An arginine stands on a helix near the C-terminus of our target, offering both a positive charge and a long nonpolar stalk. Just before that helix lie a charged loop, a proline and a short strand. The protein is a response regulator receiver domain-containing protein from Roseobacteraceae, and the binder is a nanobody, numbered sequentially along its chain. Every structure and binding change here is a computed prediction, not an observation.

Target sequence: MRRILVLDDEALIALDLAGVLEDEGFAVCGPYNSVDDALDAIDAHAPDGAILDVNLGQDKTSAPVADRLGQHDIPFAFLTGYEQIDEKLEERHRDRPRLGKPFDRTRIATLVRGMLGN

Starting nanobody: DVQLVESGGGSVQAGGSLRLSCAASGKTFLILPAGWFRQAPGKEREGVAAGEAADDSTYYADSVKGRFTVSLDNAENTVYLQMNSLKPEDTALYYCAARNFLGDPTLEPEDYDYWGQGTQVTVSS

In silico complex, binder last:
Amino acid sequence: MRRILVLDDEALIALDLAGVLEDEGFAVCGPYNSVDDALDAIDAHAPDGAILDVNLGQDKTSAPVADRLGQHDIPFAFLTGYEQIDEKLEERHRDRPRLGKPFDRTRIATLVRGMLGN
Amino acid sequence: DVQLVESGGGSVQAGGSLRLSCAASGKTFLILPAGWFRQAPGKEREGVAAGEAADDSTYYADSVKGRFTVSLDNAENTVYLQMNSLKPEDTALYYCAARNFLGDPTLEPEDYDYWGQGTQVTVSS
Repeated sequence: MRRILVLDDEALIALDLAGVLEDEGFAVCGPYNSVDDALDAIDAHAPDGAILDVNLGQDKTSAPVADRLGQHDIPFAFLTGYEQIDEKLEERHRDRPRLGKPFDRTRIATLVRGMLGN
Repeated sequence: DVQLVESGGGSVQAGGSLRLSCAASGKTFLILPAGWFRQAPGKEREGVAAGEAADDSTYYADSVKGRFTVSLDNAENTVYLQMNSLKPEDTALYYCAARNFLGDPTLEPEDYDYWGQGTQVTVSS
């Protein structure tokens, strides 16, 4: 069973996403609400993929987590409330897929399967 | 990292048909909304047709509705444009494009992130 790391500081969104992933046959790593917890999980468990909210509140972003995932060659996508590229995303991550909030269950399943090479 | 390569262009008489293909390579590509755009000499690039495999959403420019059909084949990593009842004004360089946002596809070129090199379609009278 492949594991998907979920990082989002909005608890209801994180739980909803985790439920959708479990219904689609994935295990969930987390959900986490902080960069430090997500980084620890990546190092300890090496998830097969990840879905990261861009904004984590209090001027924090998921960029350090995206960097660590890239270092491990782990595919990932961002959650965003905007169709346009969020200005907080660093240039090196702007070619990663983005999933809009509120998310569609079928788009999540499609995204994750494509990300993992099915 | 995503690469798009169009094929299937060529010359055809008015009233004829062509089928364009856009083969994709690279990571996680076919989950993305994809579309077809065209640019005739001296004109701006315009959206023709776009779709998304996840919910079968499709959108068409008014000028091609009923004549063109976009379709996506996840198994082949390919987007198609079936063009029927072609007219001389359909003559253009046709581009395949994909966007890095999973949401409804659009016909606005500025919303798309990955682009192919284009394939020429010429429709003669």

Edits are always to the binder. Each step is compared with the working design, the best so far, which is initially the starting nanobody. The model cannot place that nanobody on the target with any certainty.

We begin with I31F/L32R/N100F, in CDR1 and CDR3, where the old residues have no reliable contacts. Assuming the binder acquires these edits, the complex is predicted to be less stable. The placement stays uncertain, so contacts cannot explain the result.

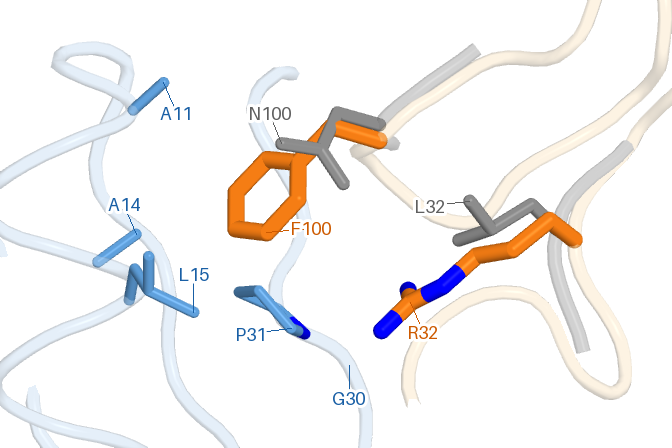
N100F and L32R near target Ala11, Ala14, Leu15 and Pro31, with the old binder laid onto the new pose, old side chains gray, new ones orange and target residues blue. The close-ups each come from a single predicted structure, whose polar contacts are dashed; a bond that most other predictions lack is treated as absent in the text.

N100Q/F101L/L102I alters neighboring CDR3 residues, again without known partners. Binding is evaluated for this set, and the prediction is that it hurts. The substitutions are fairly conservative, and neither version settles anywhere convincing.

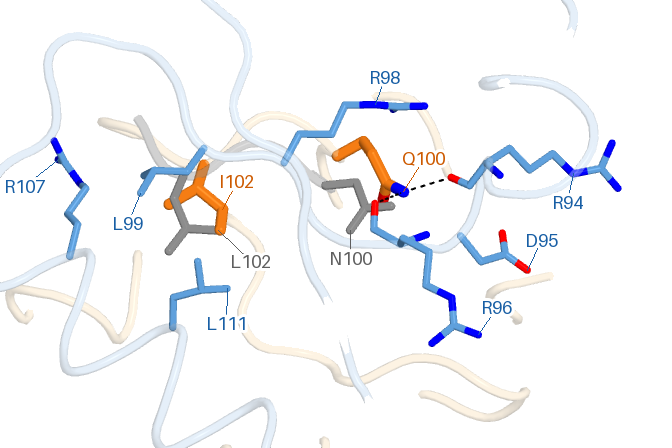
N100Q and L102I with target Arg94, Asp95, Arg96, Arg98, Leu99, Arg107 and Leu111.

T28V/D55G/D113F replaces a polar residue in each CDR, none with an established contact. It is computed to be unfavorable for binding. Here too we are comparing uncertain complexes, so the starting sequence stays and no structural reason can be given.

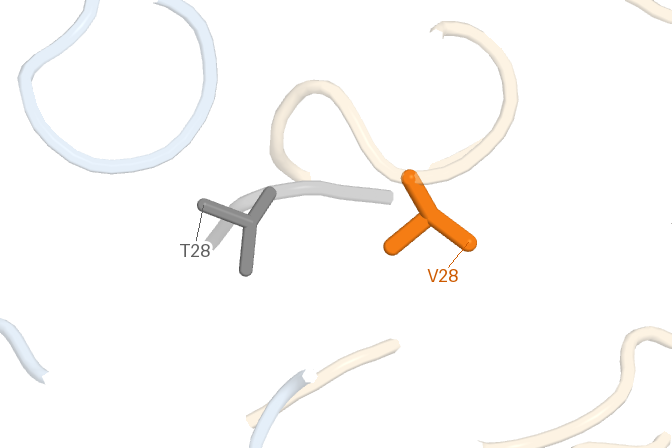
T28V, with the old binder laid onto the new pose and no target residue close enough to draw.

G103N gives a side chain to a CDR3 glycine that has no defined contact. Per the model, it probably boosts affinity for the target greatly. A credible complex appears, with binder Asn103 hydrogen bonding to the backbone of target Gly100. That bond may hold CDR3 in register beside the strand, or losing glycine may restrain the loop. This variant becomes the working design.

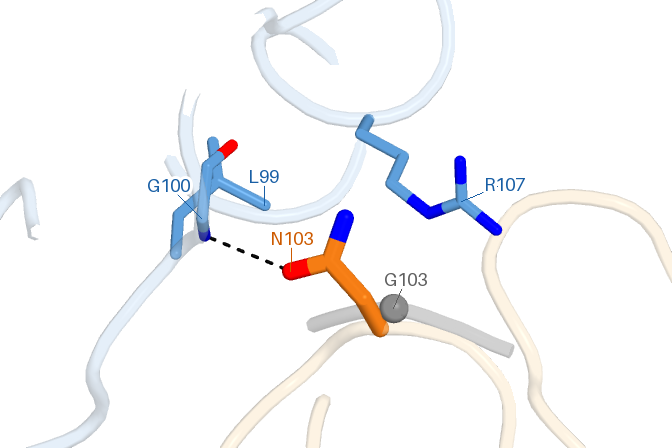
G103N with target Leu99, Gly100 and Arg107.

Next comes T28I/F101Y/L102F. Binder Thr28 rests against target Pro97, and binder Phe101 against target Thr80, Glu83, Arg98 and Gly100. Binder Leu102 nestles among target Pro97, Arg98, Leu99 and Leu111, and its main chain hydrogen bonds to that of Arg98. Applied to this binder, the set is predicted to be highly detrimental to binding. The defined placement disappears. Every new side chain is larger, so crowding in this arrangement is plausible.

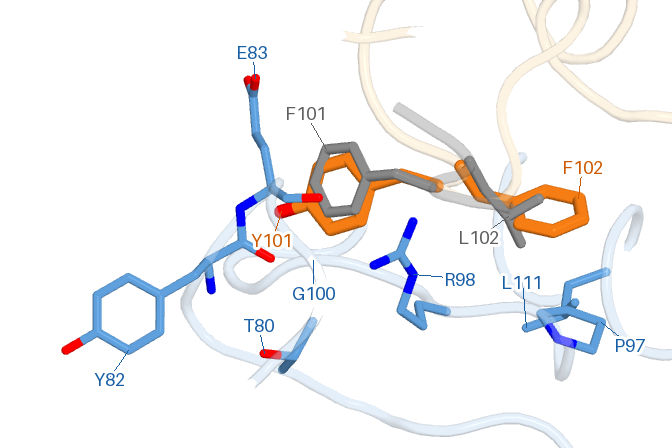
F101Y and L102F with target Thr80, Glu83, Pro97, Arg98, Gly100 and Leu111.

E52N/F101Y/L102F joins the same CDR3 edits to one in CDR2, where binder Glu52 forms a salt bridge with target Arg107, the helix arginine. With these edits, the modelled complex is much less stable. No dependable contacts remain. Asparagine cannot supply the charge for that bridge, but the CDR3 edits could equally be responsible.

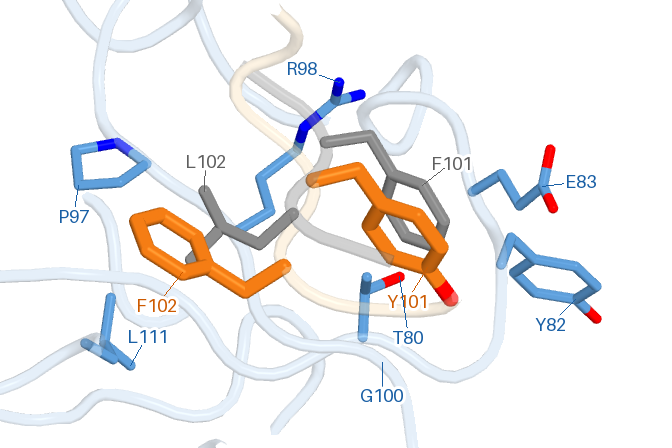
L102F and F101Y with target Thr80, Tyr82, Glu83, Pro97, Arg98 and Leu111.

In L32A/F101L/Y114W, binder Leu32 starts against target Pro97, binder Phe101 lies between target Glu83 and the strand, and binder Tyr114 just grazes target Asp95. Evaluation predicts that the set badly hurts binding. The model loses track of where the binder sits. Shrinking Leu32 and Phe101 may remove too much nonpolar surface, though the tryptophan's role is unknown.

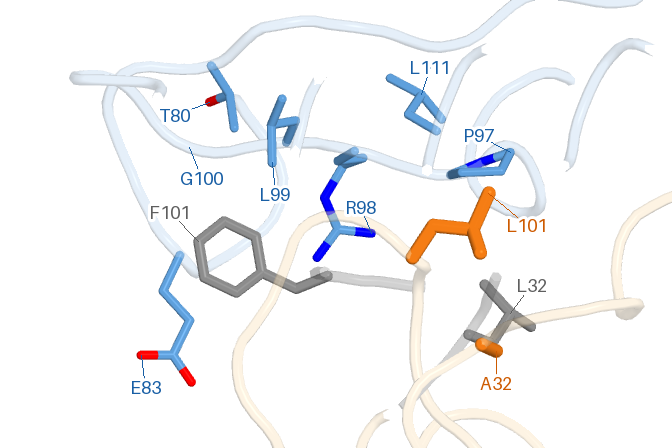
F101L and L32A laid onto the earlier pose, with target Thr80, Glu83, Pro97, Arg98 and Leu111.

K27S/L32E/L102I changes binder Lys27, which brushes target Gly114, and the two binder leucines that meet target Pro97. It is predicted to be strongly unfavorable for binding. Again the binder has no settled position. A carboxylate is costly to bury against a proline ring, and isoleucine branches closer to the backbone than leucine, so either could disturb the fit.

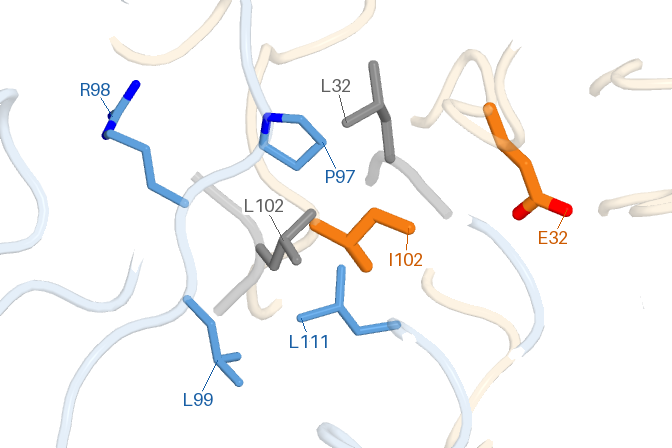
L102I and L32E laid onto the earlier pose, with target Pro97, Arg98, Leu99 and Leu111.

E52N/F101Y/N103G involves the binder's salt bridge to target Arg107, its ring beside target Glu83 and its hydrogen bond to target Gly100. Per the model, it probably lowers affinity sharply. The complex becomes indeterminate. This is unsurprising, since the set undoes the edit that defined this arrangement and also removes a charge pair.

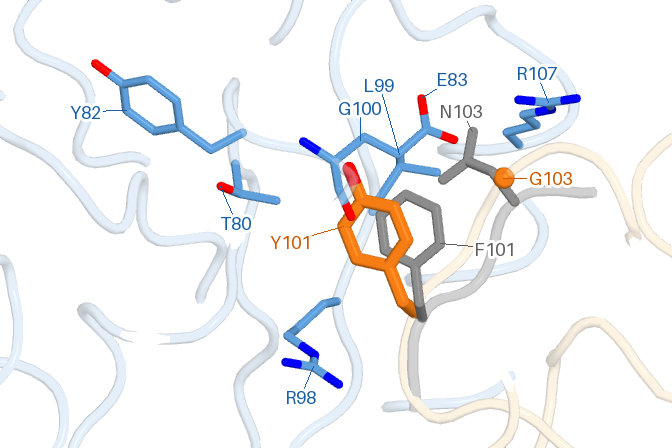
F101Y and N103G with target Thr80, Glu83, Arg98, Leu99, Gly100 and Arg107.

Consider K27S/L32V/D111H. Binder Lys27 and Leu32 touch target Gly114 and Pro97 as before, while binder Asp111, in CDR3, sits near the similarly charged target Glu83. The combination is predicted to be very detrimental to binding. No trustworthy interface survives. Any relief of repulsion is apparently outweighed, perhaps because valine cannot reach the proline as leucine does.

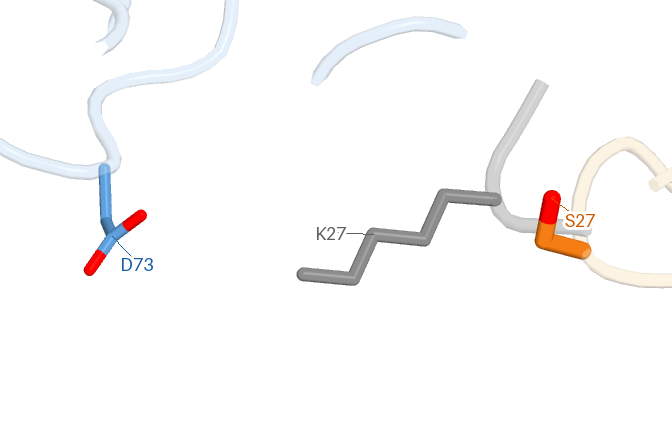
K27S with target Asp73.

I31V/E52K/R99Y edits binder Ile31, which lies against target Pro97, Thr110, Leu111 and Gly114. It also edits binder Glu52 and Arg99, which form salt bridges with target Arg107 and Glu83 respectively. Assuming the binder acquires this set, the complex is expected to be far less stable. Its geometry is no longer resolved. Lysine would face a like charge and tyrosine cannot replace an ion pair, so electrostatics is a likely cause.

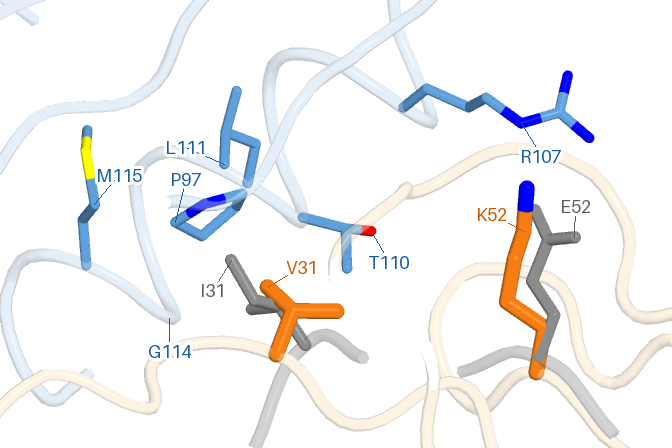
I31V and E52K laid onto the earlier pose, with target Pro97, Arg107, Thr110, Leu111 and Gly114.

I31W/D55I/F101E changes binder Ile31 against the helix, binder Asp55, which also pairs with target Arg107, and binder Phe101 beside target Glu83. When binding is evaluated, these edits are predicted to hurt it severely. No placement is convincing. Possible reasons are an oversized ring at 31, a lost salt bridge at 55, and an acid at 101 facing another acid.

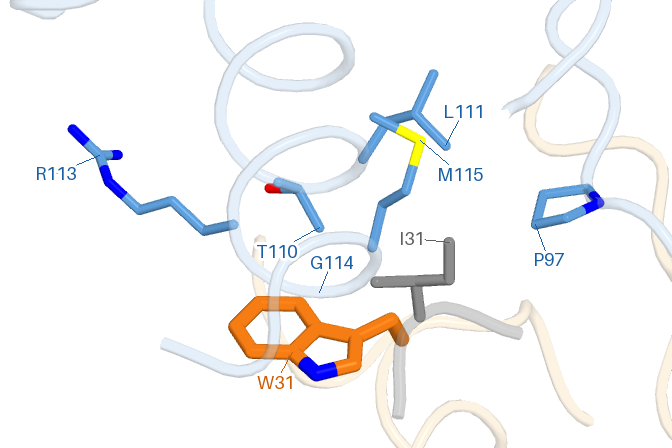
I31W with target Pro97, Thr110, Leu111, Arg113, Gly114 and Met115.

L102F alone replaces the binder leucine seated among target Pro97, Arg98, Leu99 and Leu111. It is computed to be strongly unfavorable for binding. The clear docking is lost, and this time one edit is responsible. With the surrounding loops as they are, the space apparently accommodates leucine but not a rigid ring.

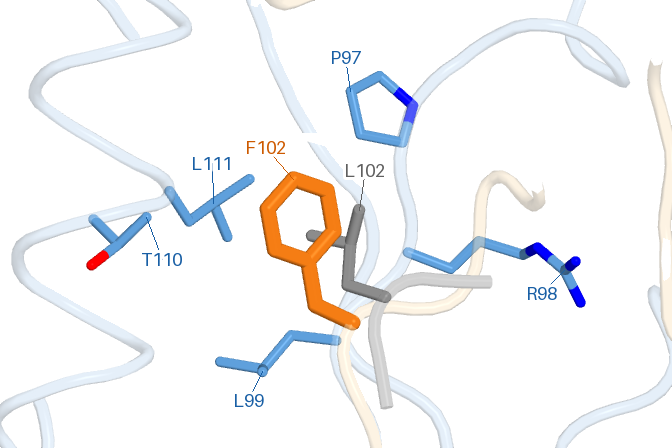
L102F with target Pro97, Arg98, Leu99, Thr110 and Leu111.

T28V/E52Y/N103T alters binder residues that touch target Pro97, Arg107 and Gly100 respectively. Per the model, it probably weakens affinity a great deal. The binder again lacks a reliable position. Tyrosine gives up the charge pair, and threonine may be too short to reproduce the asparagine's hydrogen bond.

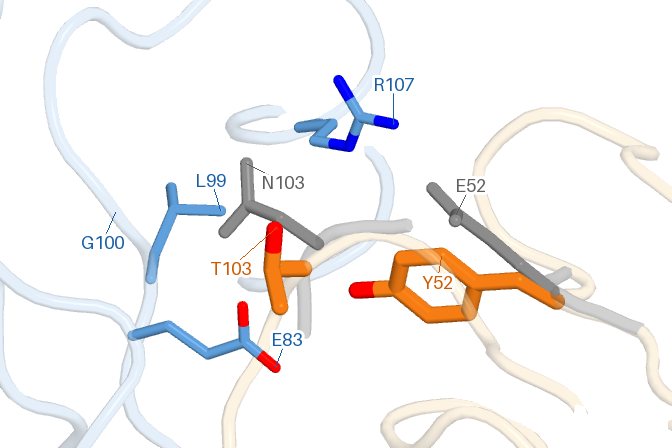
N103T and E52Y laid onto the earlier pose, with target Glu83, Leu99, Gly100 and Arg107.

T28I/P33I/L102F changes binder Thr28 and Leu102, both against target Pro97, and binder Pro33, a CDR1 residue with no persistent target contact. Applied to this binder, the set is predicted to be highly beneficial for binding, and it becomes the working design.

The binder shifts. Its Phe102 now lies against target Leu99, Arg107 and Thr110, and its Ile28 against target Asp95 and Arg96. Binder Val2 and Phe29 reach target Asp95, and binder Leu30 meets target Pro97. Binder Ile31 leaves target Thr110 and Leu111, and binder Asp1 no longer sits by the like charge of target Asp95.

Ile33 makes no lasting contact itself. Since L102F fares poorly alone and with T28I/F101Y, we may infer that replacing the proline lets CDR1 rearrange and makes room for the ring. However, P33I is never tested alone, so the credit belongs to the combination.

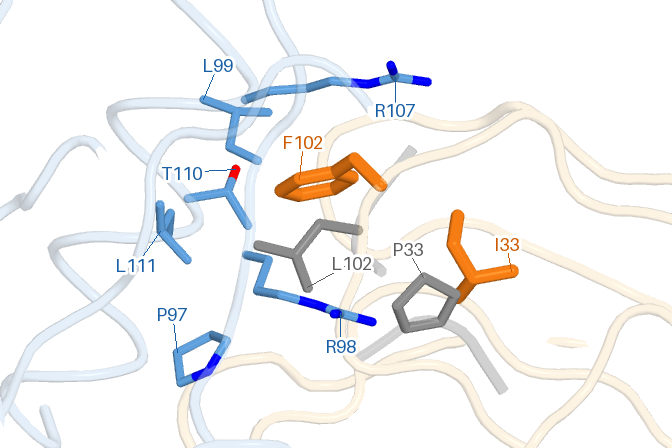
L102F and P33I with target Pro97, Arg98, Leu99, Arg107, Thr110 and Leu111.

Now take D56G/F101Y/N103G. Binder Asp56, in CDR2, has no regular partner. Binder Phe101 lies along target Arg98, Leu99 and Gly100, and binder Asn103 only skims target Arg107. Assuming the binder acquires these edits, the complex is predicted to be more stable, and we carry them forward.

Binder Tyr101 rests on target Arg98, Gly103 still skims target Arg107, and Gly56 has no steady contact. In the framework, binder Asn74 moves its hydrogen bond from the backbone of target Thr110 to that of Gly114. These contacts do not clearly explain the gain. Asn103 is probably dispensable now because the shift has already ended its bond to target Gly100.

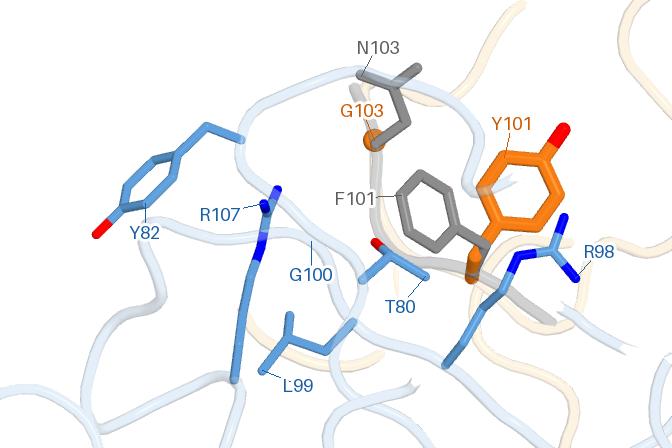
F101Y and N103G with target Thr80, Tyr82, Arg98, Leu99, Gly100 and Arg107.

In A54G/N100Q/Y101L, binder Ala54 starts against target Thr106, Arg107 and Thr110, and binder Tyr101 against target Arg98. Binder Asn100 hydrogen bonds to the backbone of target Arg94, Asp95 and Arg96, and pairs main chains with Arg98. Binding is evaluated for the set, which is predicted to hurt it.

Gly54 only brushes the helix, while Leu101 still meets target Arg98. Gln100 keeps the bonds to target Arg94 and Arg98 and touches Pro97, but loses those to Asp95 and Arg96. The missing methyl and the overlong amide are both plausible causes.

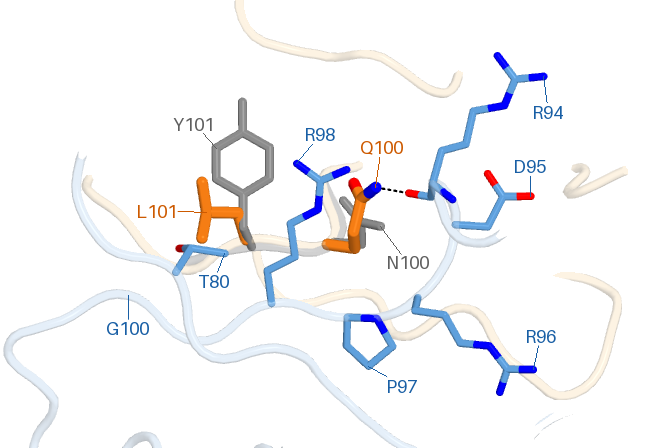
N100Q and Y101L with target Arg94, Asp95, Arg96, Pro97, Arg98 and Gly100.

The best design overall is therefore the one from the D56G/F101Y/N103G step. It differs from the start by T28I/P33I/D56G/F101Y/L102F, with position 103 back at glycine. Its interface is modelled with confidence, and its predicted binding is far better than that of the start.

Final sequence: DVQLVESGGGSVQAGGSLRLSCAASGKIFLILIAGWFRQAPGKEREGVAAGEAADGSTYYADSVKGRFTVSLDNAENTVYLQMNSLKPEDTALYYCAARNYFGDPTLEPEDYDYWGQGTQVTVSS

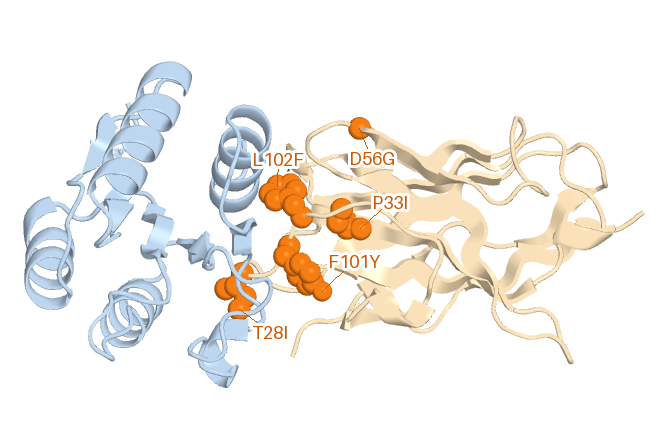
The whole final complex, with the target pale blue, the binder pale orange and side chains that differ from the start as orange spheres.

What does this target want? Along its loop and strand, from Arg94 to Arg98, the predictions favor hydrogen bonds to the backbone, supplied by a short amide and the main chain at binder position 100. Around target Arg107 they favor an acid at binder 52, a small nonpolar side chain at 54, and a ring at 102 that also covers target Leu99 and Thr110.

They also favor nonpolar cover elsewhere: binder Leu30 on target Pro97, Leu111 and Gly114, binder Ile28 on target Arg96, and binder Tyr101 on target Arg98. Target Asp95 is surrounded by binder Val2, Phe29 and Tyr114, the last adding a hydrogen bond, and binder Asn74 bonds to the backbone of target Gly114.

The predictions argue against removing or reversing the charge at 52, or trimming 54 while lengthening 100, although these edits are only seen in groups. Above all, avoid judging a side chain apart from its neighbors: phenylalanine at 102 is favored only alongside the isoleucines at 28 and 33.